A walk-through of one nanobody design run against a bacterial O-acetyltransferase

The target is an exopolysaccharide biosynthesis O-acetyltransferase from Bacteroidota; the stretch used here may be only one domain of it: MRKLLWNFLSKIYPLFLRKRYRMNIGKNVIISYKARLDKSINPSGIYIGDNTWILANSLILAHDHLRSLKLDTHIGSNCLIGVDSIIMPGITIGNHVVVGAGAIVTKNIKSNCIVAGNPAKVIKEGVKLNDKGQLINEII

The binder is a nanobody, a single antibody domain that makes most of its contacts through three loops, CDR1 to CDR3. Its starting sequence was: EVQLVESGGGLVQAGGSLRLFCAASGFTFSGDFMAWLRQAPGKRREWVALIDPDGDAVYADSVKDRFTISRDNAKNTVSLQMNSLKPEDTAIYFCARLSEDEDDLWGQGTQVTVSS

Residues are numbered sequentially along each chain as shown, not by an antibody scheme. Structures and outcomes alike were computed; nothing here was measured in a laboratory.

The starting nanobody was modelled on a patch near the beginning of the target chain. Much of that patch is a greasy helix surface built from the target's F8, I12, Y13 and F16. Positive charges surround it: R2 on one side, K19 and R20 further along the helix, and K34 in a loop beside S32 and Y33. On the binder, F33 in CDR1 and L50 in CDR2 covered the greasy part. D56 in CDR2 paired with the target's R20. In CDR3, E100 held the S32–Y33 loop, D101 paired with K34, and D104 paired with R2. In each round below, edits were made to the best design so far, called the template.

The first round joined four CDR3 edits, L98G/E100M/D101E/D103S. Predicted target affinity, compared with the template, was far lower, so the template stayed as it was. L98 had rested on the target's L4 and F8, while E100 had hydrogen-bonded to S32 and Y33. The model gave no trustworthy placement for the variant, so its new contacts can't be read. One likely factor is that M100 has no charge and can't replace the polar bonds of a glutamate, but the four edits can't be separated.

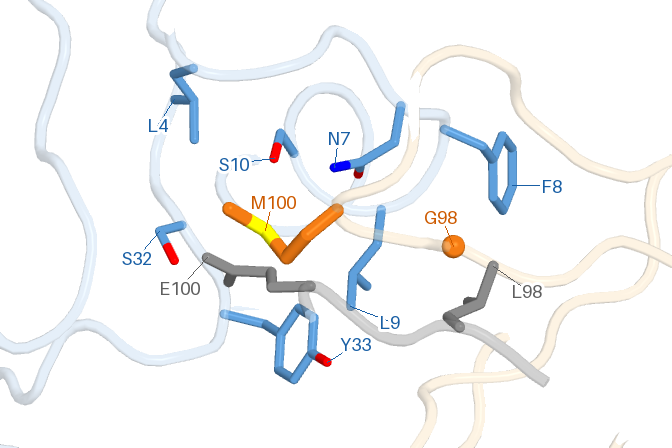
L98G and E100M near the target's L4, F8, L9, S32 and Y33, with the old side chains gray, the new ones orange and the target's residues blue. These views use one predicted model apiece and draw its polar contacts as dashes; some don't hold up in repeat predictions, and the text doesn't count them.

The second round made a single edit, D103P, also in CDR3. Following D103P, the modelled binder–target complex showed impaired binding, and the template was kept. D103 had made only marginal contact with the target's R2, and no reliable new pose was available. Proline is uncharged and stiffens the backbone, so the loss of a negative charge near a positive R2 may have contributed.

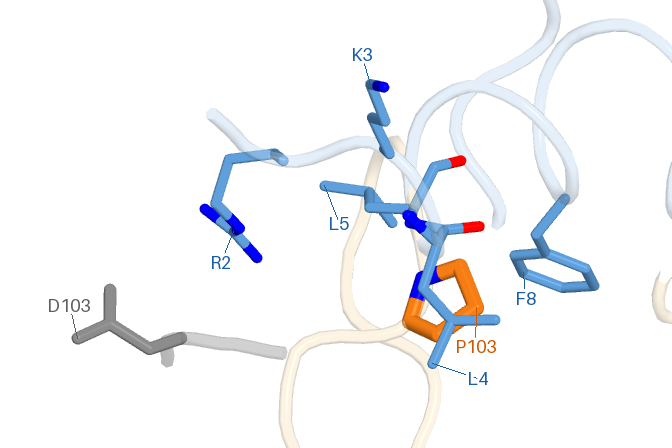
D103P laid onto the earlier design's pose, near the target's R2, L4 and F8.

The third round tried D56L in CDR2. D56L versus the template: predicted weaker, and the edit was not carried forward. D56 had touched F16, formed a salt bridge with the target's R20 and hydrogen-bonded to Y21. L56 still lay against F16 and the side chain of R20, but both polar bonds were gone. The probable reason is simple: leucine has no charge to offer an arginine. Small contacts from V58 to K19 and from E100 to L5 also disappeared.

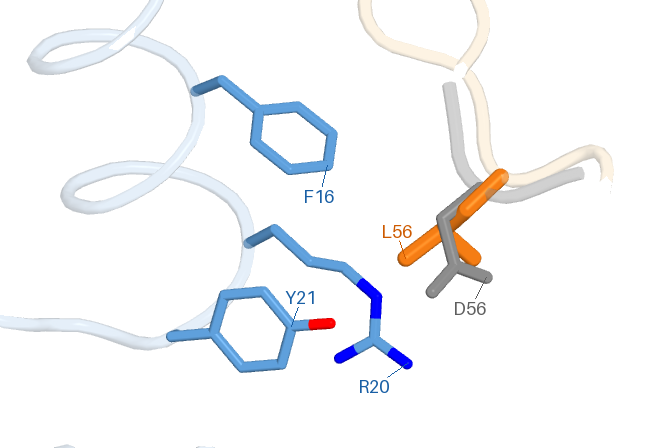
D56L beside the target's F16, R20 and Y21.

Next came F33I/A96H/S99H/D104Q, one edit in CDR1 and three in CDR3. Together they were predicted to compromise affinity for the target severely, and the template did not change. F33 had sat among F8, Y13, F16 and Y33. The backbone of S99 had bonded to R2, and the side chain of D104 had both paired with R2 and bonded to the backbone of K3, L4 and L5. The variant had no dependable pose. Glutamine is neutral, so losing D104's charge opposite R2 is a plausible part of the drop, though no single edit can be blamed.

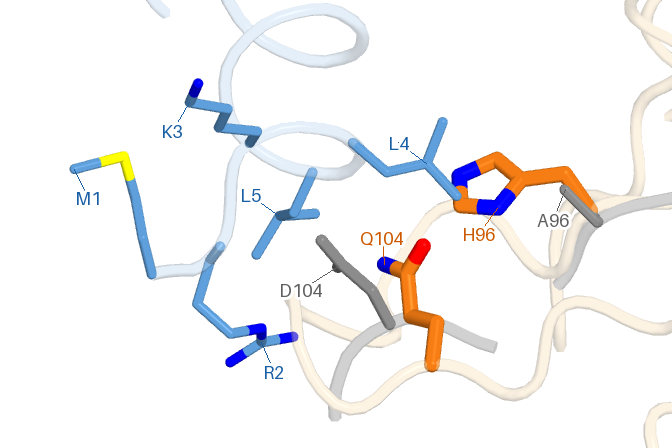
A96H and D104Q laid onto the earlier design's pose, near the target's R2, K3, L4 and L5.

The fifth round returned to position 98 alone, with L98M. Predicted affinity class for L98M: improved, and M98 became part of the template. Like L98, M98 rested on the target's L4 and F8. Neighbouring A96 gained a contact with L4, while D104 lost one hydrogen bond, to the backbone of L5. Methionine is longer and more flexible than leucine, and may simply have settled better against this greasy pair.

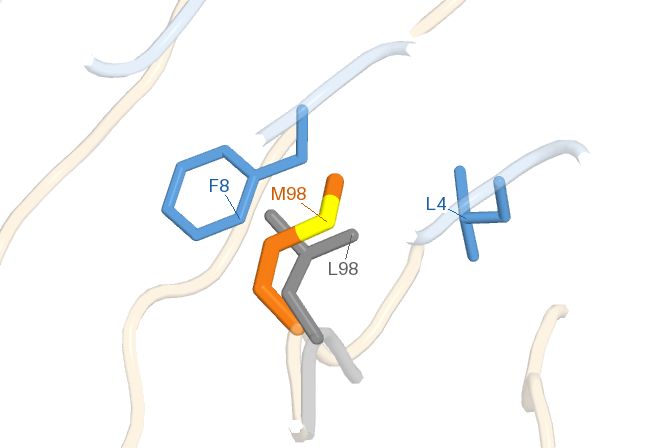
L98M against the target's L4 and F8.

With M98 in place, D103P was tried again as a single edit. Predicted target affinity versus the new template was far lower, so D103 stayed. As before, D103 had only brushed R2, and the variant's own contacts could not be read with confidence. The loss of negative charge near R2 remains a reasonable guess, but the contacts don't show why the drop was larger this time.

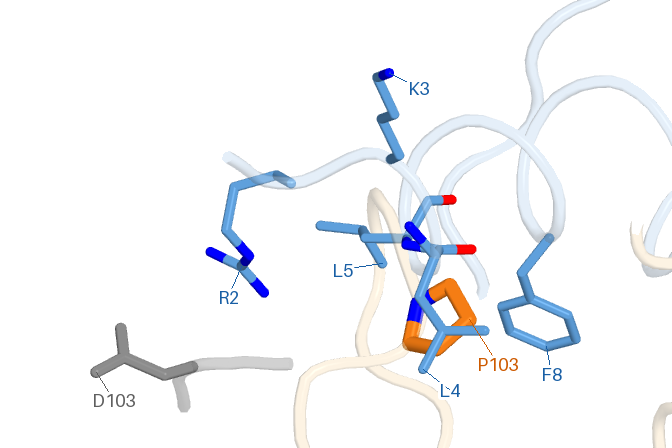
D103P laid onto the earlier design's pose, near the target's R2, L4 and F8.

The seventh round combined D56E/Y59F in CDR2 with M98F/D101Q in CDR3. Following these edits, the complex was predicted to show essentially unchanged binding, and the template was retained. E56 kept the salt bridge with the target's R20, as expected of a side chain with the same charge. F98 moved from L4 and F8 to F8 and I12. Q101 lost the salt bridge with K34, and F59 made only slight contact with K19. The whole pose shifted: W47 left I12 for K19, L50 left F8, and E100 reached F8. Gains and losses may have cancelled out, but the group can't be split.

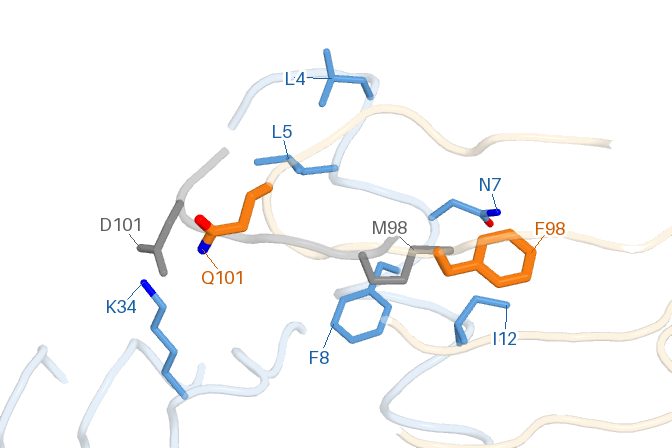
M98F and D101Q near the target's L4, F8, I12 and K34.

The next group was F33P/M98P/E102G/D103S. This combination versus the template: predicted weaker, and nothing was carried forward. F33 had filled a space between F8, Y13, F16 and Y33, whereas P33 reached only Y33. P98 moved to L5 and L9, with its backbone bonded to Y33, and G102 lost a backbone bond to R2. The pose moved as well, and D52 picked up a salt bridge with the target's K39. That new pairing evidently didn't make up the difference. The loss of a large aromatic ring at 33 is a likely contributor, not a proven one.

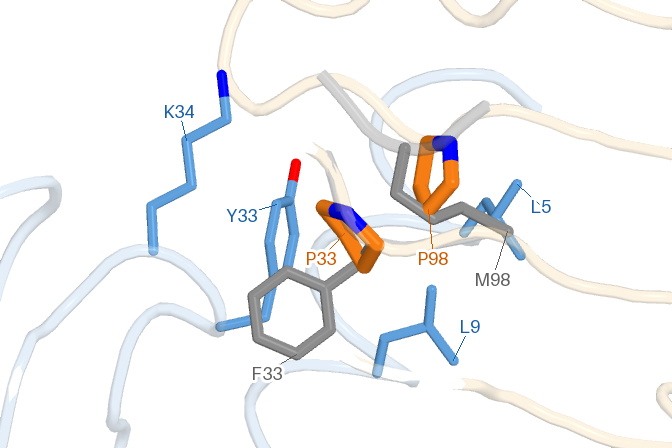
F33P and M98P, with the old binder laid onto the new pose, near the target's L5, L9 and Y33.

The ninth round joined F33M/L50F/D103E/D104Y. These mutations were predicted to compromise affinity for the target strongly, and the template held. L50 had lain on F8, I12 and F16, next to F33's aromatic pocket, while D104 had paired with R2 and bonded through its side chain to the backbone of K3 and L4. No dependable pose came back. Tyrosine carries no negative charge to set against R2, which may account for some of the loss, but the other three edits are mixed in with it.

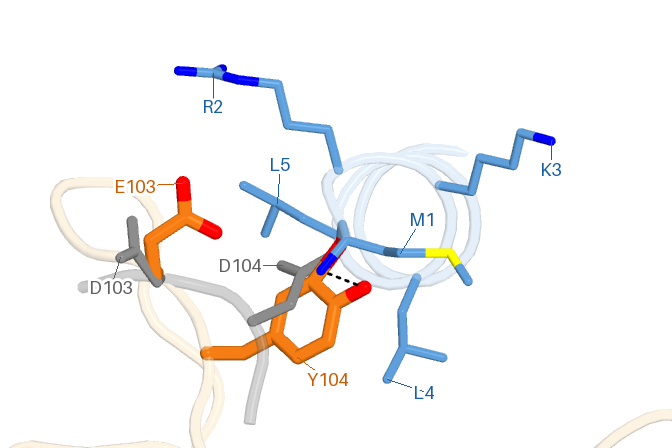
D103E and D104Y near the target's R2, K3, L4 and L5.

A single, mild-looking edit followed: D101E, which keeps the charge and adds length. Predicted affinity class for D101E: compromised, and D101 was kept. E101 still formed the salt bridge with the target's K34 and even lay more closely along it. The contacts therefore don't explain the result, and they are a reminder that a preserved salt bridge doesn't guarantee a preserved ranking.

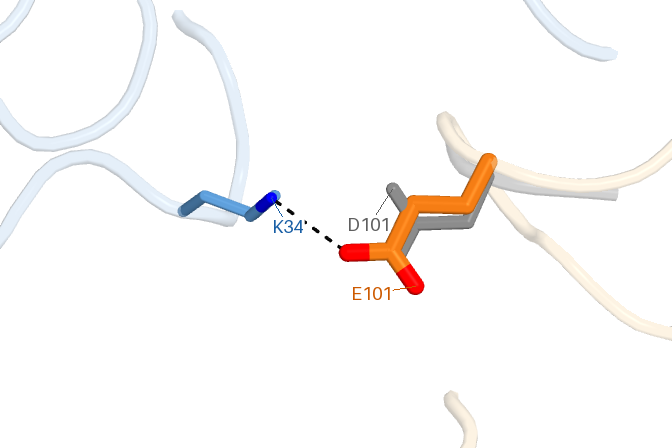
D101E beside the target's K34.

The eleventh round was M98A/E100M/D101E/D103S, close to the first round's group but with alanine at 98. Predicted target affinity versus the template was far lower, and the template was unchanged. E100 had hydrogen-bonded to S32 and to the backbone of Y33 and K34, and M98 had covered L4 and F8. The variant's pose was unreliable. M100 can't restore glutamate's charged, polar contacts, and A98 is much smaller than methionine; either could matter, and the round doesn't tell them apart.

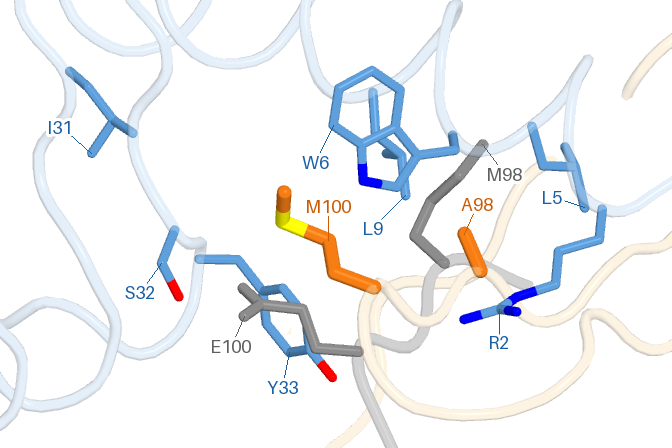
M98A and E100M near the target's L5, L9, S32 and Y33.

Next, R97K was made alone in CDR3, a swap of one positive side chain for another. Following R97K, the modelled complex showed impaired binding, so R97 stayed. R97 had only grazed the target's L4, and K97 made no steady contact at all. The visible losses were next door: A96 came away from L4, and D104 lost its bonds to the backbone of K3 and L4. Why so conservative an edit would disturb them isn't clear from the contacts.

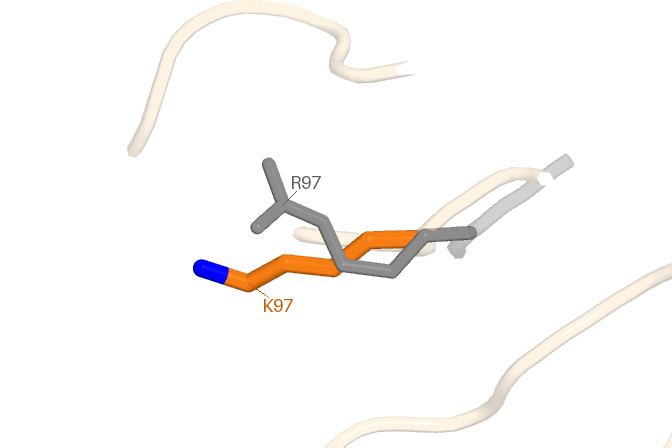
R97K in CDR3, with no target residue close enough to be drawn.

The thirteenth round combined P53G in CDR2 with M98G/D101E/D103P in CDR3. The four edits versus the template: predicted stronger, and all four entered the template. The individual contacts at these positions look poor. G53 touched nothing, G98 only skimmed L9 and Y33, E101 gave up the salt bridge with K34 for a slight touch on K3, and P103 sat loosely near W6 and N7. What changed was the pose. A35 now lay on L9, L37 on F8, and D52 hydrogen-bonded to Y21, while F33 and L50 moved off F8. Glycine's small size may have let the loops settle differently, but no one edit can be credited.

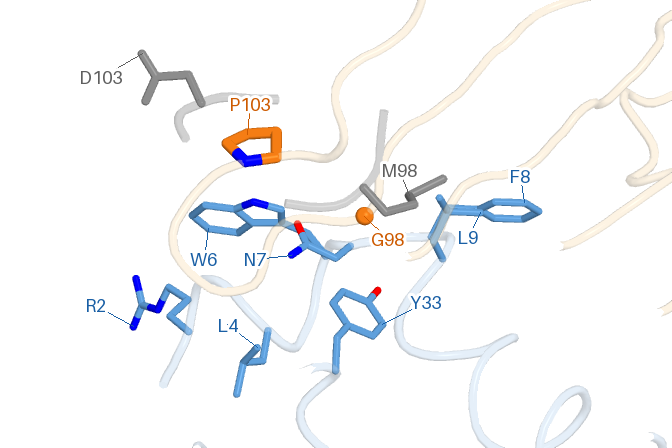
M98G and D103P near the target's L4, W6, N7, F8, L9 and Y33.

On this new template, D56Y was tried alone. The D56Y mutation was predicted to compromise affinity for the target severely, and D56 was kept. D56 had paired with R20 and hydrogen-bonded to Y21. Y56 instead lay against F16, K19 and R20, and the pose shifted. D52 and D54 both formed salt bridges with R20, but D52 lost its bond to Y21 and its salt bridge with K39. Tyrosine brings aromatic surface but no charge, and its neighbours' new pairings apparently didn't compensate.

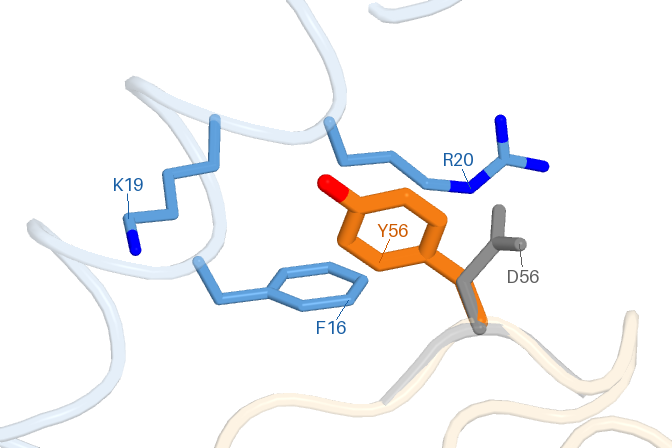
D56Y, with the old binder laid onto the new pose, near the target's F16, K19 and R20.

The fifteenth round was F33N/G98F/E100Y/E101M. Predicted affinity class for the group: badly compromised, and the template remained. F33 had been resting on L9, Y13, F16 and Y33, and E100 had bonded to S32 and to the backbone of Y33 and K34. The pose was too uncertain to show what replaced them. Asparagine is small and polar, a doubtful match for a greasy, aromatic pocket, although E100Y and the other edits may have done as much harm.

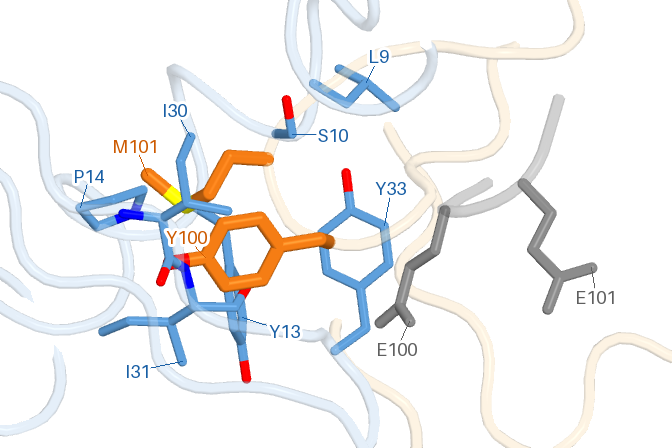
E100Y and E101M laid onto the earlier design's pose, near the target's L9, Y13, I31 and Y33.

R97K was then repeated as a single edit, now in the shifted pose. Predicted target affinity versus the template was higher, and K97 was carried forward. Both R97 and K97 made only a marginal contact with the target's L9, so the interface contacts don't explain the gain. The same edit had been predicted to weaken binding on the earlier template, which suggests that its effect depends on the surrounding loop.

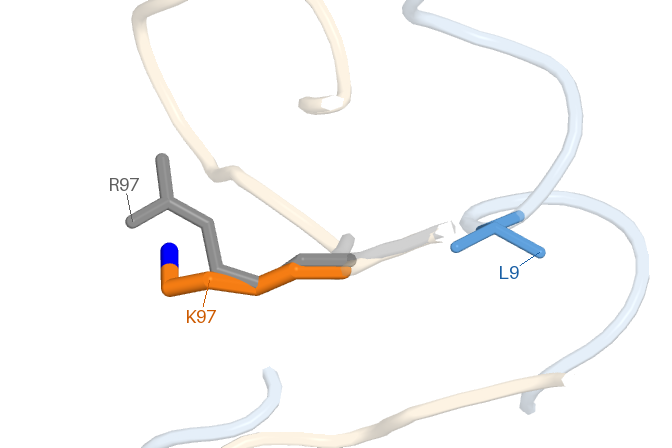
R97K near the target's L9.

The next edit was E101V, also alone. Following E101V, the complex was predicted to show impaired binding, and E101 stayed. E101 had no steady partner on the target, and V101 only skimmed L4 and L5. Exchanging a charged side chain for a greasy one near the target's positive N-terminal stretch may have been unhelpful, but the contacts alone give no firm reason.

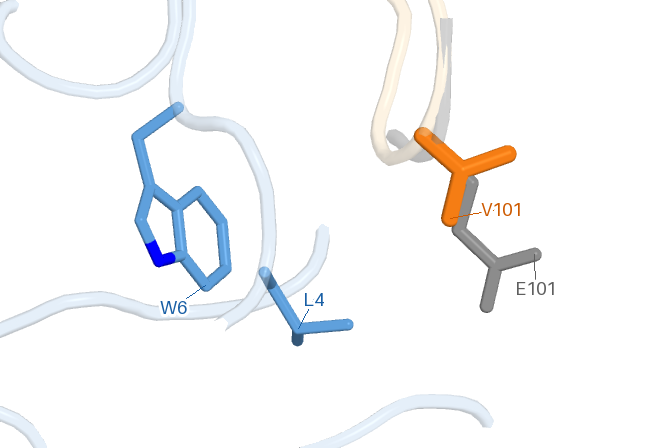
E101V near the target's L4 and W6.

The eighteenth round joined D56W/A57Q in CDR2 with A96M/E100I in CDR3. The group versus the template: predicted far weaker, and none of it was kept. D56 had held R20 and Y21, and E100 had held S32 and the backbone of Y33. Neither tryptophan nor isoleucine carries a charge, so both of these polar anchors were probably weakened at once. With no dependable pose, the shares of the four edits can't be assigned.

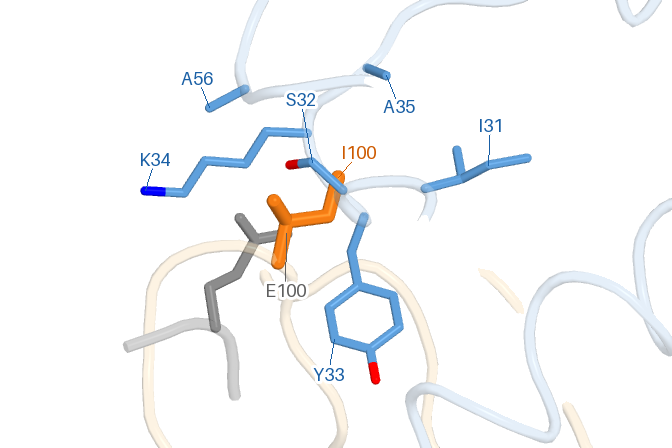
E100I laid onto the earlier design's pose, near the target's S32, Y33 and K34.

The best design overall was therefore the template that emerged from the second R97K round. It differs from the start by P53G, R97K, L98G, D101E and D103P, and was predicted to bind far better than the start: EVQLVESGGGLVQAGGSLRLFCAASGFTFSGDFMAWLRQAPGKRREWVALIDGDGDAVYADSVKDRFTISRDNAKNTVSLQMNSLKPEDTAIYFCAKGSEEEPDLWGQGTQVTVSS

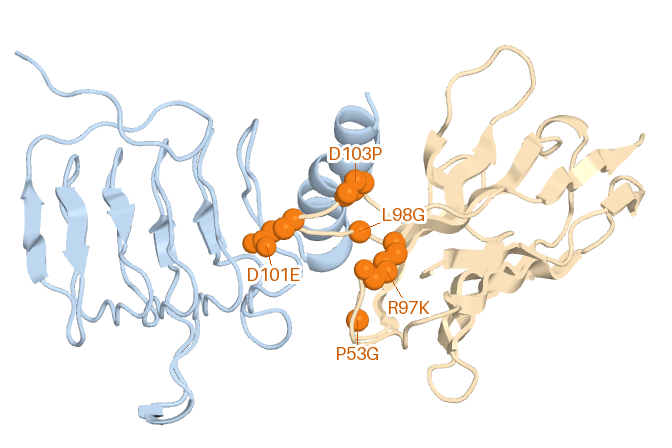
The whole final complex, with the target pale blue, the binder pale orange and the side chains that differ from the start shown as orange spheres.

What does this target want from a binder? The predictions favor a greasy centre with negative charges around it. At the centre, F33 sits among the target's Y13, F16 and Y33, and L50 covers I12 and F16, with A35, L37 and W47 adding support. Isoleucine, proline, methionine and asparagine at 33 all appeared in groups that ranked lower, so a large aromatic there looks sensible, though it was never tested alone.

Position 56 has the clearest evidence. D56 pairs with R20 and bonds to Y21, and both single swaps to uncharged side chains, leucine and tyrosine, ranked lower. Glutamate kept the salt bridge in a group that held level, so a negative charge seems to be what matters. In the final model, D52 and D54 add salt bridges to K39, which also favors acidic side chains along CDR2.

In CDR3, E100 is the main anchor, bonding to S32 and to the backbone of Y33. Every group that replaced it with methionine, tyrosine or isoleucine ranked far lower; keeping the glutamate is the cautious choice. D104 also looks worth keeping. It first paired with R2 and, in the final pose, bonded to the backbone of F8 and L9, and both groups that replaced it fell sharply.

The rest of CDR3 depends on context. At 98, methionine beat leucine in the first pose, yet glycine was part of the group that improved on it, after an earlier glycine group had failed. D103P ranked lower twice alone and higher within that same group. D101E was unfavorable alone but arrived with the successful group, and R97K changed direction between templates. The predictions favor holding F33, D56, E100 and D104 steady, avoiding uncharged replacements at the acidic anchors, and retesting the loop positions between them whenever the pose shifts.